Client: The target is a YbjN domain-containing protein from Cellulomonas: MSTTDLRARVASFFEAREWVVEAAEDPSLMLLHTTDDEAQPWPVLVHVNDEPAGVRIFSVLPDDVPAEHRAAVVELLALINYGLLSGAVEIDLEDGEVRARTGIEIGEAELDDAAFDALLEAALITNLALMDTAWDALHDVAAGRSDAASAAAQIDF

The starting nanobody, numbered sequentially rather than by an antibody scheme, is: QVQLQESGGGLVQPGGSLRLSCAASGSISGALYVGWYRQAPGKQREQVATIIFSGSTNYADSVKGRFTISRDNAKNTVYLQMNSLKPEDTAVYYCNARYAYWDPSERHSWGQGTQVTVSS

Folding the sequences together gives this model.
């Protein structure tokens, strides 16, 4: 299956659910938002990879963590991630960007449309819930208002 | 790479208002978010406000209720309306856009900054 075909399947999935799919500068990426979702104050990216075939969903924190608070955020992410069934929240230590990652690994599998959509929907729901659930803790630790352990204790997984 | 240019800074009295503009040399609709940052002498740069491509906004606690970020996609321009200015708002204000690239070194475009000075 080609990257063009997989990208088209992903775009169709989101458009059918009334998401707006916008082109990104990097053609392997798509920018996504709902037309009327004020409850989601963060950008969503989708990455489509051809070899091996897979789809990754990223909720991106629209605030880089200041250098002096990155170590505390690293601790917070370790506390969060250990308890997750799937996905991860990760930080790029070079610029302080935090993102939640989920996805599907397709590889050489042959998925009909129903199976593909079910897997991608599960990955999407998990991704959005992860960022929503972690949102306050991420901001509190990134701003230095809380230590990691206290912030993690407030998260209701 | 898209270039960003700030304008609209200047000297203003406490309680006054300024409107900053950030003009992009290309499309800003492909950025994950565009934001305003500021740096006072001897301080680290801090985020002031962001607007994501879908239109949602986020503000630093110190400016909530006083500053408003907006954009005009037709002009490829982002604005920061600053009201009820305080001496603590004195800083160089930078525009930043975060683009959808894998490589971290390509993610951000920064403007050169515009000075805002709030004093009596």
């Amino acid at each position: 299956m080609s990257t063009t075909d997989l990208r088209a399947r992903v775009a169709s999935f989101f458009e059918a659910r009334e998401w707006v799919v916008e082109a990104a500068e990097d053609p392997s990426l798509m920018l996504l938002h709902t037309t009327d979702d004020e409850a989601q104050p963060w950008p969503v990216l989708v990455h489509v990879n051809d070899e091996p075939a897979g789809v990754r969903i990223f909720s991106v924190l629209p605030d880089d963590v200041p250098a002096e608070h990155r170590a505390a955020v690293v601790e917070l992410l370790a506390l969060i991630n250990y308890g997750l069934l799937s996905g991860a929240v990760e930080i790029d230590l070079e610029d302080g960007e935090v993102r939640a990652r989920t996805g599907i690994e397709i590889g050489e599998a042959e998925l009909d449309d129903a199976a593909f959509d079910a897997l991608l929907e599960a990955a999407l729901i998990t991704n959005l819930a992860l960022m929503d659930t972690a949102w306050d803790a991420l901001h509190d630790v990134a701003a230095g208002r809380s230590d990691a352990a206290s912030a993690a204790a407030q998260i209701d997984f | 790479q898209v270039q960003l240019q700030e304008s609209g800074g200047g000297l203003v009295q406490p309680g006054g208002s300024l409107r900053l503009s950030c003009a992009a040399s290309g499309s800003i609709s492909g950025a994950l978010y565009v934001g305003w940052y500021r740096q006072a002498p001897g301080k680290q740069r801090e985020q002031v406000a962001t607007i994501i491509f879908s239109g949602s906004t986020n503000y630093a606690d110190s400016v909530k209720g006083r500053f408003t970020i907006s954009r005009d996609n037709a002009k490829n321009t982002v604005y920061l309306q600053m009201n009820s200015l305080k001496p603590e708002d004195t800083a160089v204000y930078y525009c930043n856009a975060r683009y959808a690239y894998w490589d971290p070194s390509e993610r951000h475009s920064w403007g050169q900054g515009t000075q805002v000075t709030v004093s009596s």

Consultant: All structures and affinity changes here are computed predictions, not measurements.

Client: What happens with I52V, Y99G and R107L?

Consultant: The binder's Ile52, in CDR2, rests on target Pro41, Trp42, Pro43 and Pro62. In CDR3, Tyr99 grazes target Glu25, and Arg107 forms salt bridges with target Asp92, Asp95 and Glu97. The variant is expected to reduce affinity sharply, and no reliable pose emerges. Losing the charge pairing is one plausible cause. The starting design remains our template.

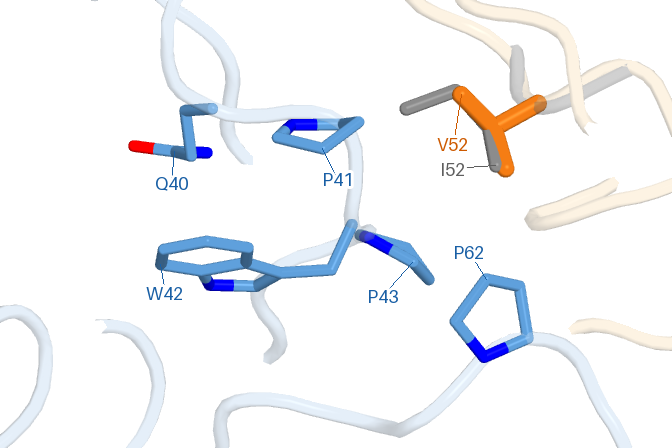
I52V overlaid on the template's pose, with the old side chain gray, the new one orange, and target residues, including Trp42, Pro43 and Pro62, blue. In every panel, a dashed line is a polar contact in that particular model; a bond that most other predictions lack is treated as absent in the text.

Client: And F53H with N58K, both in CDR2?

Consultant: Phe53 lies against target Leu31, Leu32, His33 and Pro43, while Asn58 hydrogen-bonds to target Asp63. This pair is expected to enhance affinity and becomes the template. His53 hydrogen-bonds to target Glu22 and His33, and Lys58 reaches target Trp135 and His139. A polar ring may suit this partly polar patch, though either edit could be responsible.

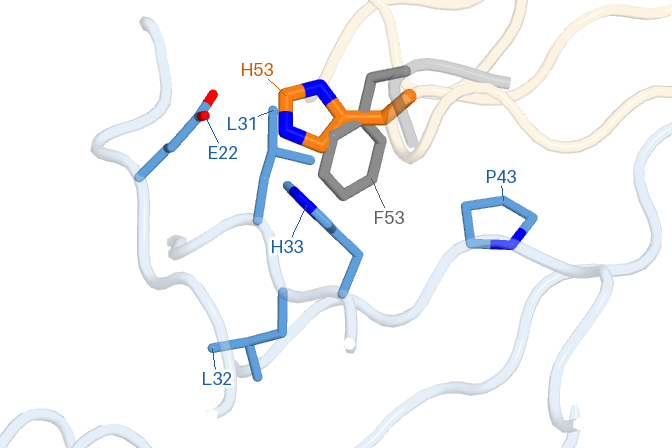
F53H beside target Glu22, Leu31 and His33.

Client: How about L32F, T50I and R98K?

Consultant: The binder's Leu32, in CDR1, sits among target Leu31, Pro43, Leu45 and Val60. Thr50 skims target Pro62, and Arg98 pairs with target Glu97. Together they are expected to reduce affinity, so the template stays. Phe32 loses target Leu31, but Ile50 packs against Pro62 and Lys98 bridges to both Asp64 and Glu97. These contacts offer no clear explanation.

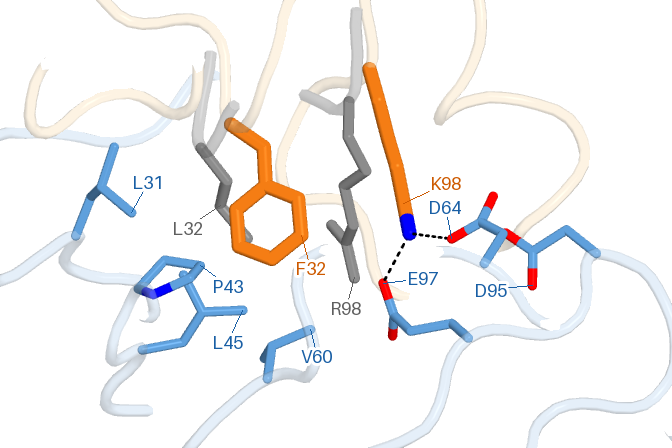
L32F and R98K with target Leu31, Pro43, Leu45, Val60, Asp64 and Glu97.

Client: What about H53F, K58Y and Y101S?

Consultant: His53 hydrogen-bonds to target Glu22 and His33, Lys58 meets target Trp135 and His139, and Tyr101 leans on target Glu25. I expect reduced affinity, leaving the template unchanged. Phe53 packs but cannot make those hydrogen bonds, and Ser101 only brushes target Leu29. Those losses may outweigh Tyr58's new bond to the target's Pro41 backbone.

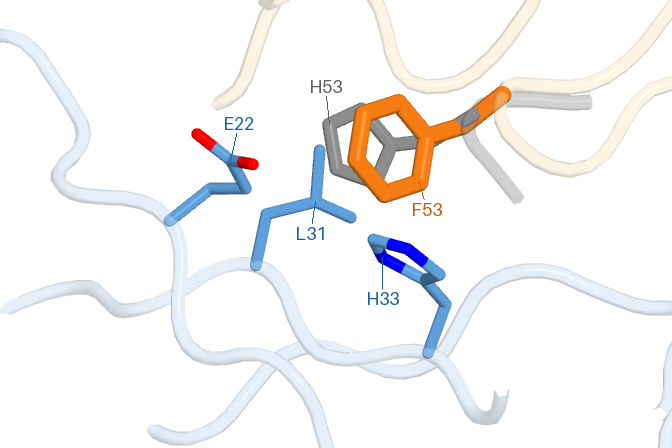
H53F near target Glu22, Leu31 and His33.

Client: Suppose we make Y33V and I52L.

Consultant: Tyr33, in CDR1, touches target Pro62 and hydrogen-bonds to Asp64, while Ile52 covers the target's Pro41 to Pro43 stretch and Pro62. The pair is expected to reduce affinity and is dropped. Val33 retains only Pro62, and Leu52 loses Pro41 and Trp42. Leucine branches differently from isoleucine and may fit this loop less snugly.

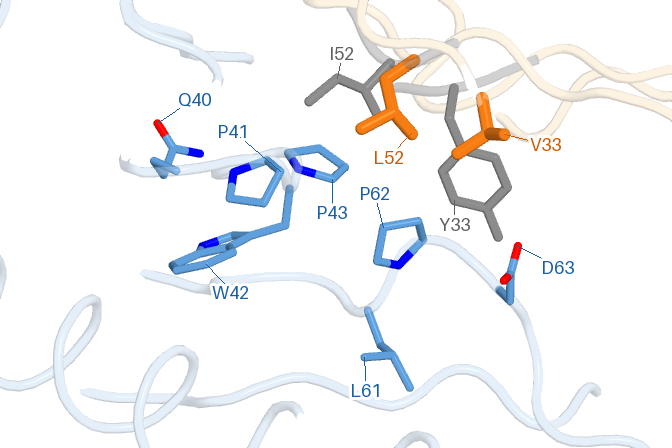
Y33V and I52L against target Pro41, Trp42, Pro43 and Pro62.

Client: What do Y33M and K58T do?

Consultant: They replace Tyr33, on target Pro62 and Asp64, and Lys58, on target Trp135 and His139. Affinity is expected to be enhanced, making this the template. Met33 and Thr58 both contact Pro62, while the binder's Tyr37, Gln47 and Arg98 gain polar interactions with target Asp64. Flexible methionine may cover the proline while leaving room for those partners, although neither edit is isolated.

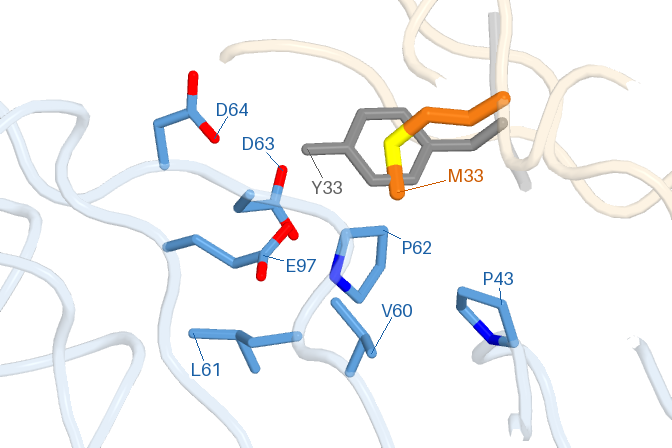
Y33M with target Pro43, Pro62 and Asp64.

Client: Where do S54T and R98H lead?

Consultant: Ser54 touches target His33, and Arg98 bridges to target Asp64 and Glu97. This variant is expected to reduce affinity, so we keep the template. Thr54 preserves its contact, but His98 trades the salt bridges for a hydrogen bond to Glu97. Shorter and mostly uncharged, histidine probably serves these acids poorly.

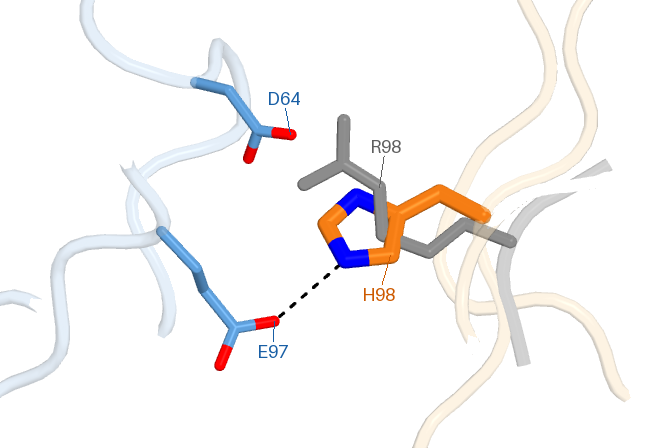
R98H with target Asp64 and Glu97.

Client: And S54R with R107E?

Consultant: Ser54 lies against target His33, and Arg107 engages target Asp92, Asp95 and Glu97. A large reduction in affinity is expected, with no dependable pose, and the template stands. Glutamate would bring negative charge into an acidic cluster, so repulsion is likely, though Arg54 may contribute.

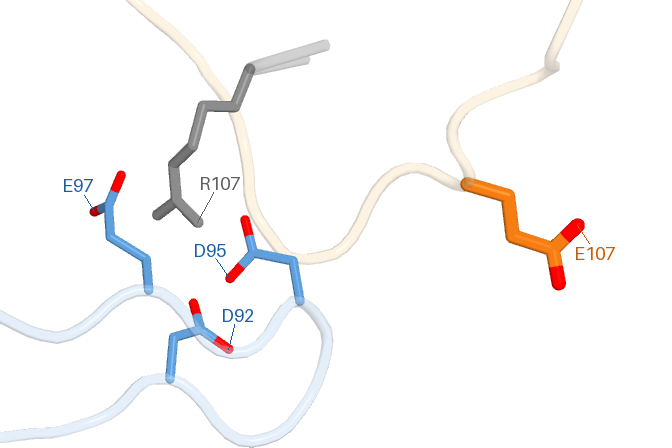
R107E overlaid on the template's pose beside target Asp92, Asp95 and Glu97.

Client: How do S56A, R98I and Y99F fare?

Consultant: Ser56 lightly touches target Asp37, Gln40 and Pro41, Arg98 pairs with target Asp64 and Glu97, and Tyr99 rests on target Glu25. The combination is expected to reduce affinity greatly and is discarded. Its placement is uncertain, but isoleucine cannot form salt bridges, making position 98 my main suspect.

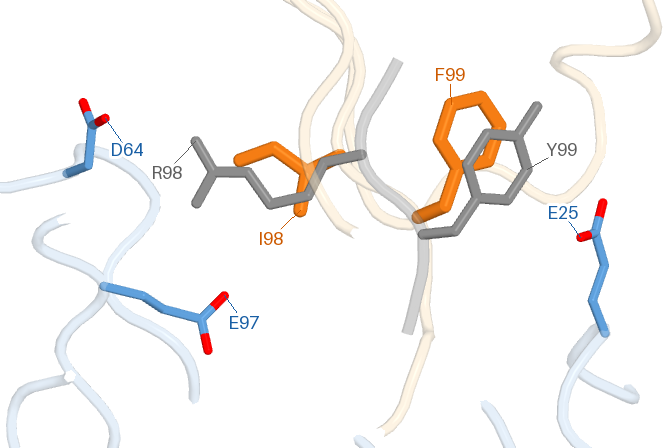
R98I and Y99F with target Glu25, Asp64 and Glu97.

Client: What about I52F and P104L?

Consultant: Ile52 now packs against target Trp42 and Pro43, and Pro104 in CDR3 grazes target Asp92. Here I expect greatly reduced affinity, so the template holds. Leu104 contacts Asp92, while Phe52 exchanges Trp42 for Pro62. The binder's Tyr37 and Gln47 lose hydrogen bonds to target Pro62 and Asp64. The bulky ring may displace them, or removing proline may loosen CDR3.

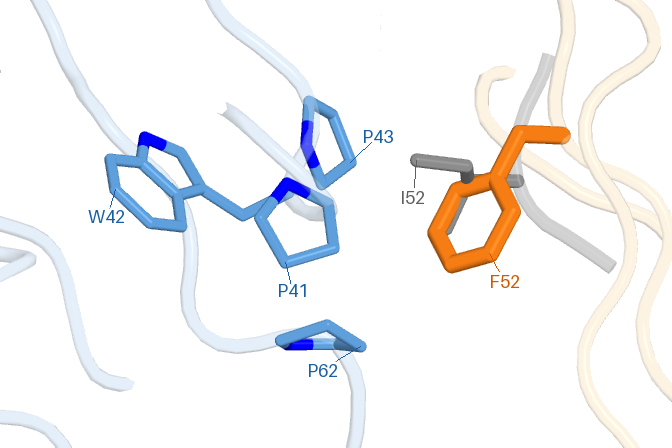
I52F among target Pro41, Trp42, Pro43 and Pro62.

Client: What if S54R accompanies T58Y?

Consultant: Ser54 contacts target His33, and Thr58 contacts target Pro62. These edits are expected to reduce affinity and are not kept. Arg54 still meets His33, and Tyr58 adds target Trp135 and the Pro41 backbone. However, the binder's His53 loses target Leu31 and Leu32, suggesting that larger neighbors unsettle CDR2.

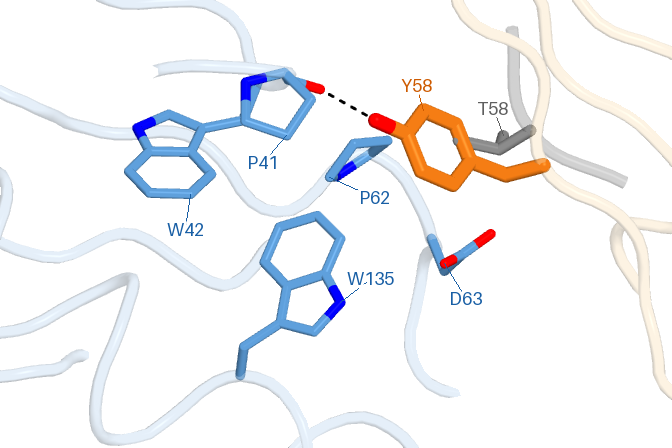
T58Y with target Pro41, Pro62 and Trp135.

Client: And H53S with Y101S?

Consultant: His53 hydrogen-bonds to target Glu22 and packs against target Leu31, Leu32, His33 and Pro43. Tyr101 covers target Glu25 and Asp26. Reduced affinity is expected, and the template is retained. Both serines make only glancing contact, probably being too short to replace the rings.

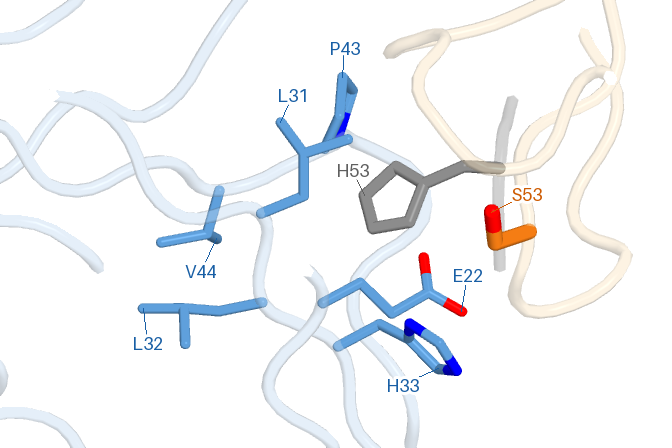
H53S near target Glu22, Leu31, His33 and Pro43.

Client: How about I52V, S56N and Y99D?

Consultant: Ile52 sits on target Trp42 and Pro43, Ser56 skims target Asp37, Gln40 and Pro41, and Tyr99 touches target Glu25. The variant is expected to reduce affinity substantially and is set aside. Asn56 bonds to the Asp37 backbone, but Val52 loses Trp42 and Asp99 finds no stable partner. Thinner packing and added negative charge near an acidic surface could both matter.

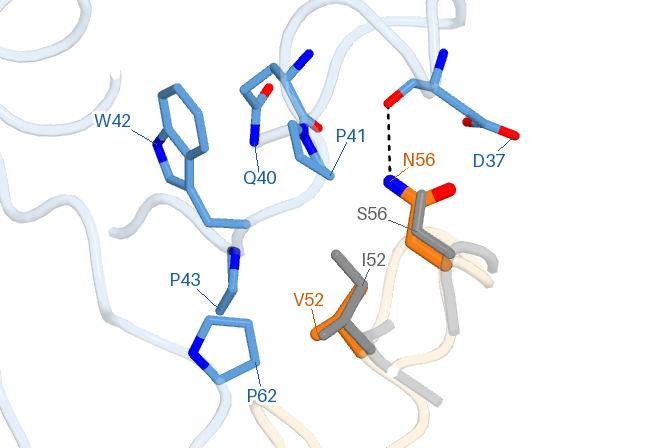
I52V and S56N beside target Asp37, Trp42 and Pro43.

Client: What comes of A31L, S54T and A100F?

Consultant: The binder's Ala31 grazes target Leu31, Ser54 touches target His33, and Ala100 in CDR3 contacts target Leu45. I expect this set to enhance affinity, and it becomes the template. The first two edits change their contacts little, whereas Phe100 spreads across target Leu29, Leu45, Phe58, Val60 and Arg99. Covering that largely hydrophobic strand surface plausibly helps, though the credit cannot be separated.

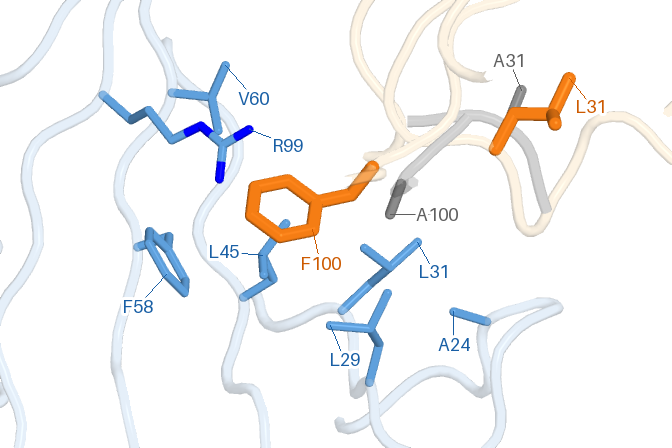
A31L and A100F with target Leu29, Leu31, Leu45, Phe58 and Val60.

Client: And L32Y, I52L and F100R?

Consultant: The binder's Leu32 rests on target Pro43 and Val60, Ile52 on target Trp42, Pro43 and Pro62, and Phe100 on that hydrophobic surface. Affinity is expected to be reduced drastically, without a trustworthy pose, so the template stays. Arginine would put charge among nonpolar residues and near the target's Arg99, while the other edits may disturb packing.

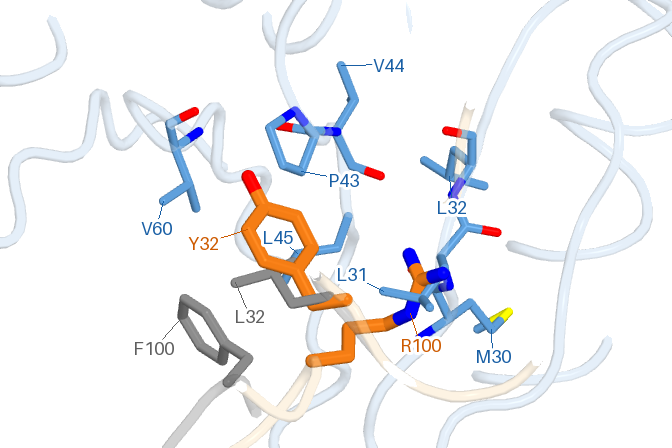
L32Y and F100R overlaid on the template's pose near target Leu31, Pro43, Leu45 and Val60.

Client: What about M33R, H53F and W102L?

Consultant: Met33 touches target Pro43 and Pro62, His53 hydrogen-bonds to target Glu22, and Trp102 in CDR3 lies against target His47, Arg56 and Phe58. The trio is expected to reduce affinity heavily and is rejected. The pose shifts: Arg33 pairs with target Asp64, Phe53 loses Glu22, and Leu102 meets target Asp26, Leu29, His47 and Phe58. The binder's Tyr37 loses Asp64, perhaps displaced by the arginine.

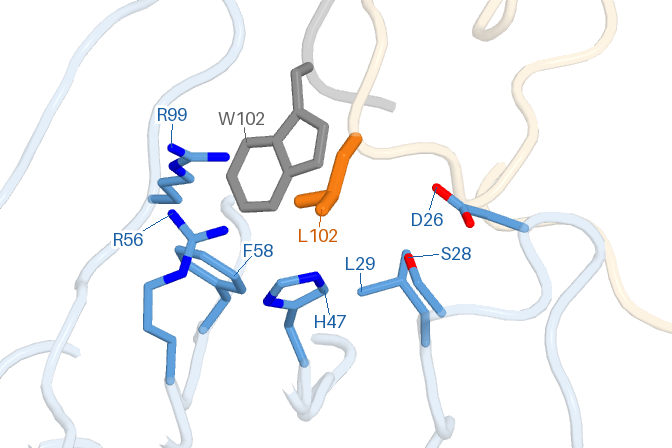
W102L with target Asp26, Leu29, His47, Arg56 and Phe58.

Client: What happens with G30S and W102L?

Consultant: Gly30, in CDR1, brushes target Ala23, Ala24 and Leu31, and Trp102 contacts target His47, Arg56 and Phe58. Affinity is expected to stay about the same, so the template remains. Ser30 stays peripheral, and Leu102 keeps tryptophan's partners, adding a backbone hydrogen bond to target Arg99. Leucine seems sufficient, pointing to M33R or H53F in the previous variant.

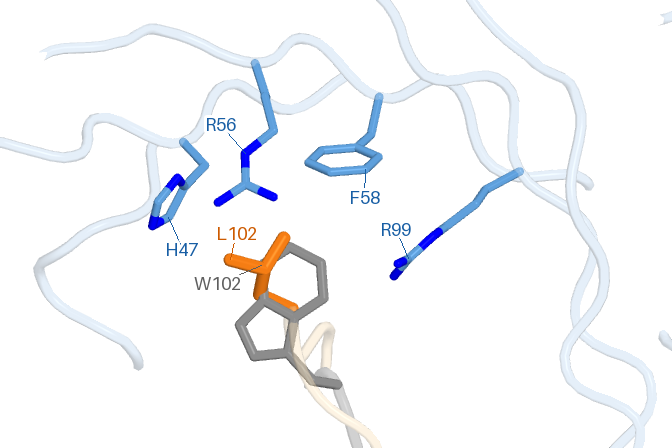
W102L against target His47, Arg56, Phe58 and Arg99.

Client: And F100V with W102L?

Consultant: Phe100 covers target Leu29, Leu45, Phe58, Val60 and Arg99, beside Trp102 on target His47, Arg56 and Phe58. I expect essentially unchanged affinity, and we keep the template. Val100 contacts target Ala24, Leu29, Leu31 and Leu45, while Leu102 holds Leu29, His47 and Phe58. This surface apparently accepts nonpolar side chains without requiring aromatic rings.

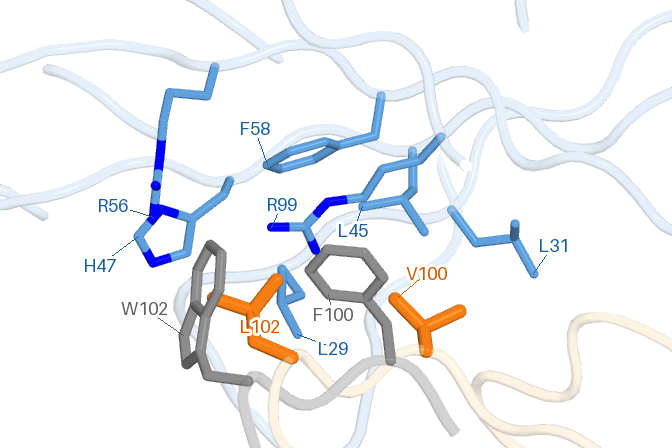
F100V and W102L with target Leu29, Leu31, Leu45, His47 and Phe58.

Client: Which design is best overall?

Consultant: The current template, carrying A31L, Y33M, F53H, S54T, N58T and A100F. Its modelled interface is confident, and its edits are expected to enhance affinity greatly over the start. Its sequence is: QVQLQESGGGLVQPGGSLRLSCAASGSISGLLMVGWYRQAPGKQREQVATIIHTGSTTYADSVKGRFTISRDNAKNTVYLQMNSLKPEDTAVYYCNARYFYWDPSERHSWGQGTQVTVSS

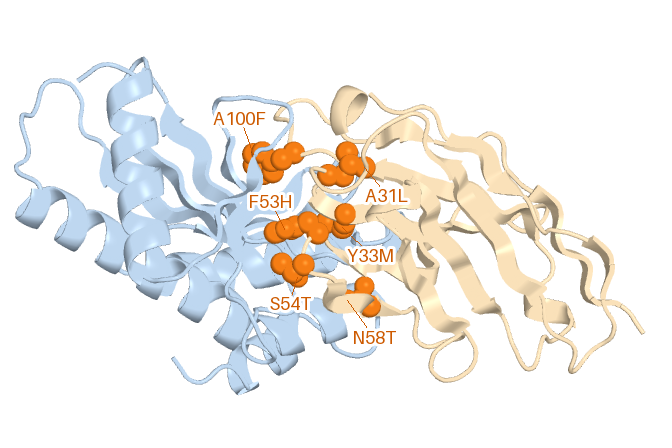
The final complex, with the target pale blue, the binder pale orange and side chains differing from the start as orange spheres.

Client: What does this target want from a binder?

Consultant: The predictions favor arginine at binder positions 98 and 107, facing target Asp64, Asp92, Asp95 and Glu97. They favor nonpolar side chains at 100 and 102 over the target's strands, and Leu32, Met33 and Ile52 around target Pro43 and Pro62. Histidine at 53 combines packing with a hydrogen bond to target Glu22, while compact Thr58 and framework Tyr37 and Gln47 engage the target's Pro62 to Asp64 loop.

They disfavor replacing either arginine, reshaping Ile52, putting aromatic rings at 32, shrinking Tyr101 to serine, or introducing Arg33, Arg54, Tyr58, Asp99 or Arg100 into the binder. Since the edits always come in groups, these preferences remain inferences.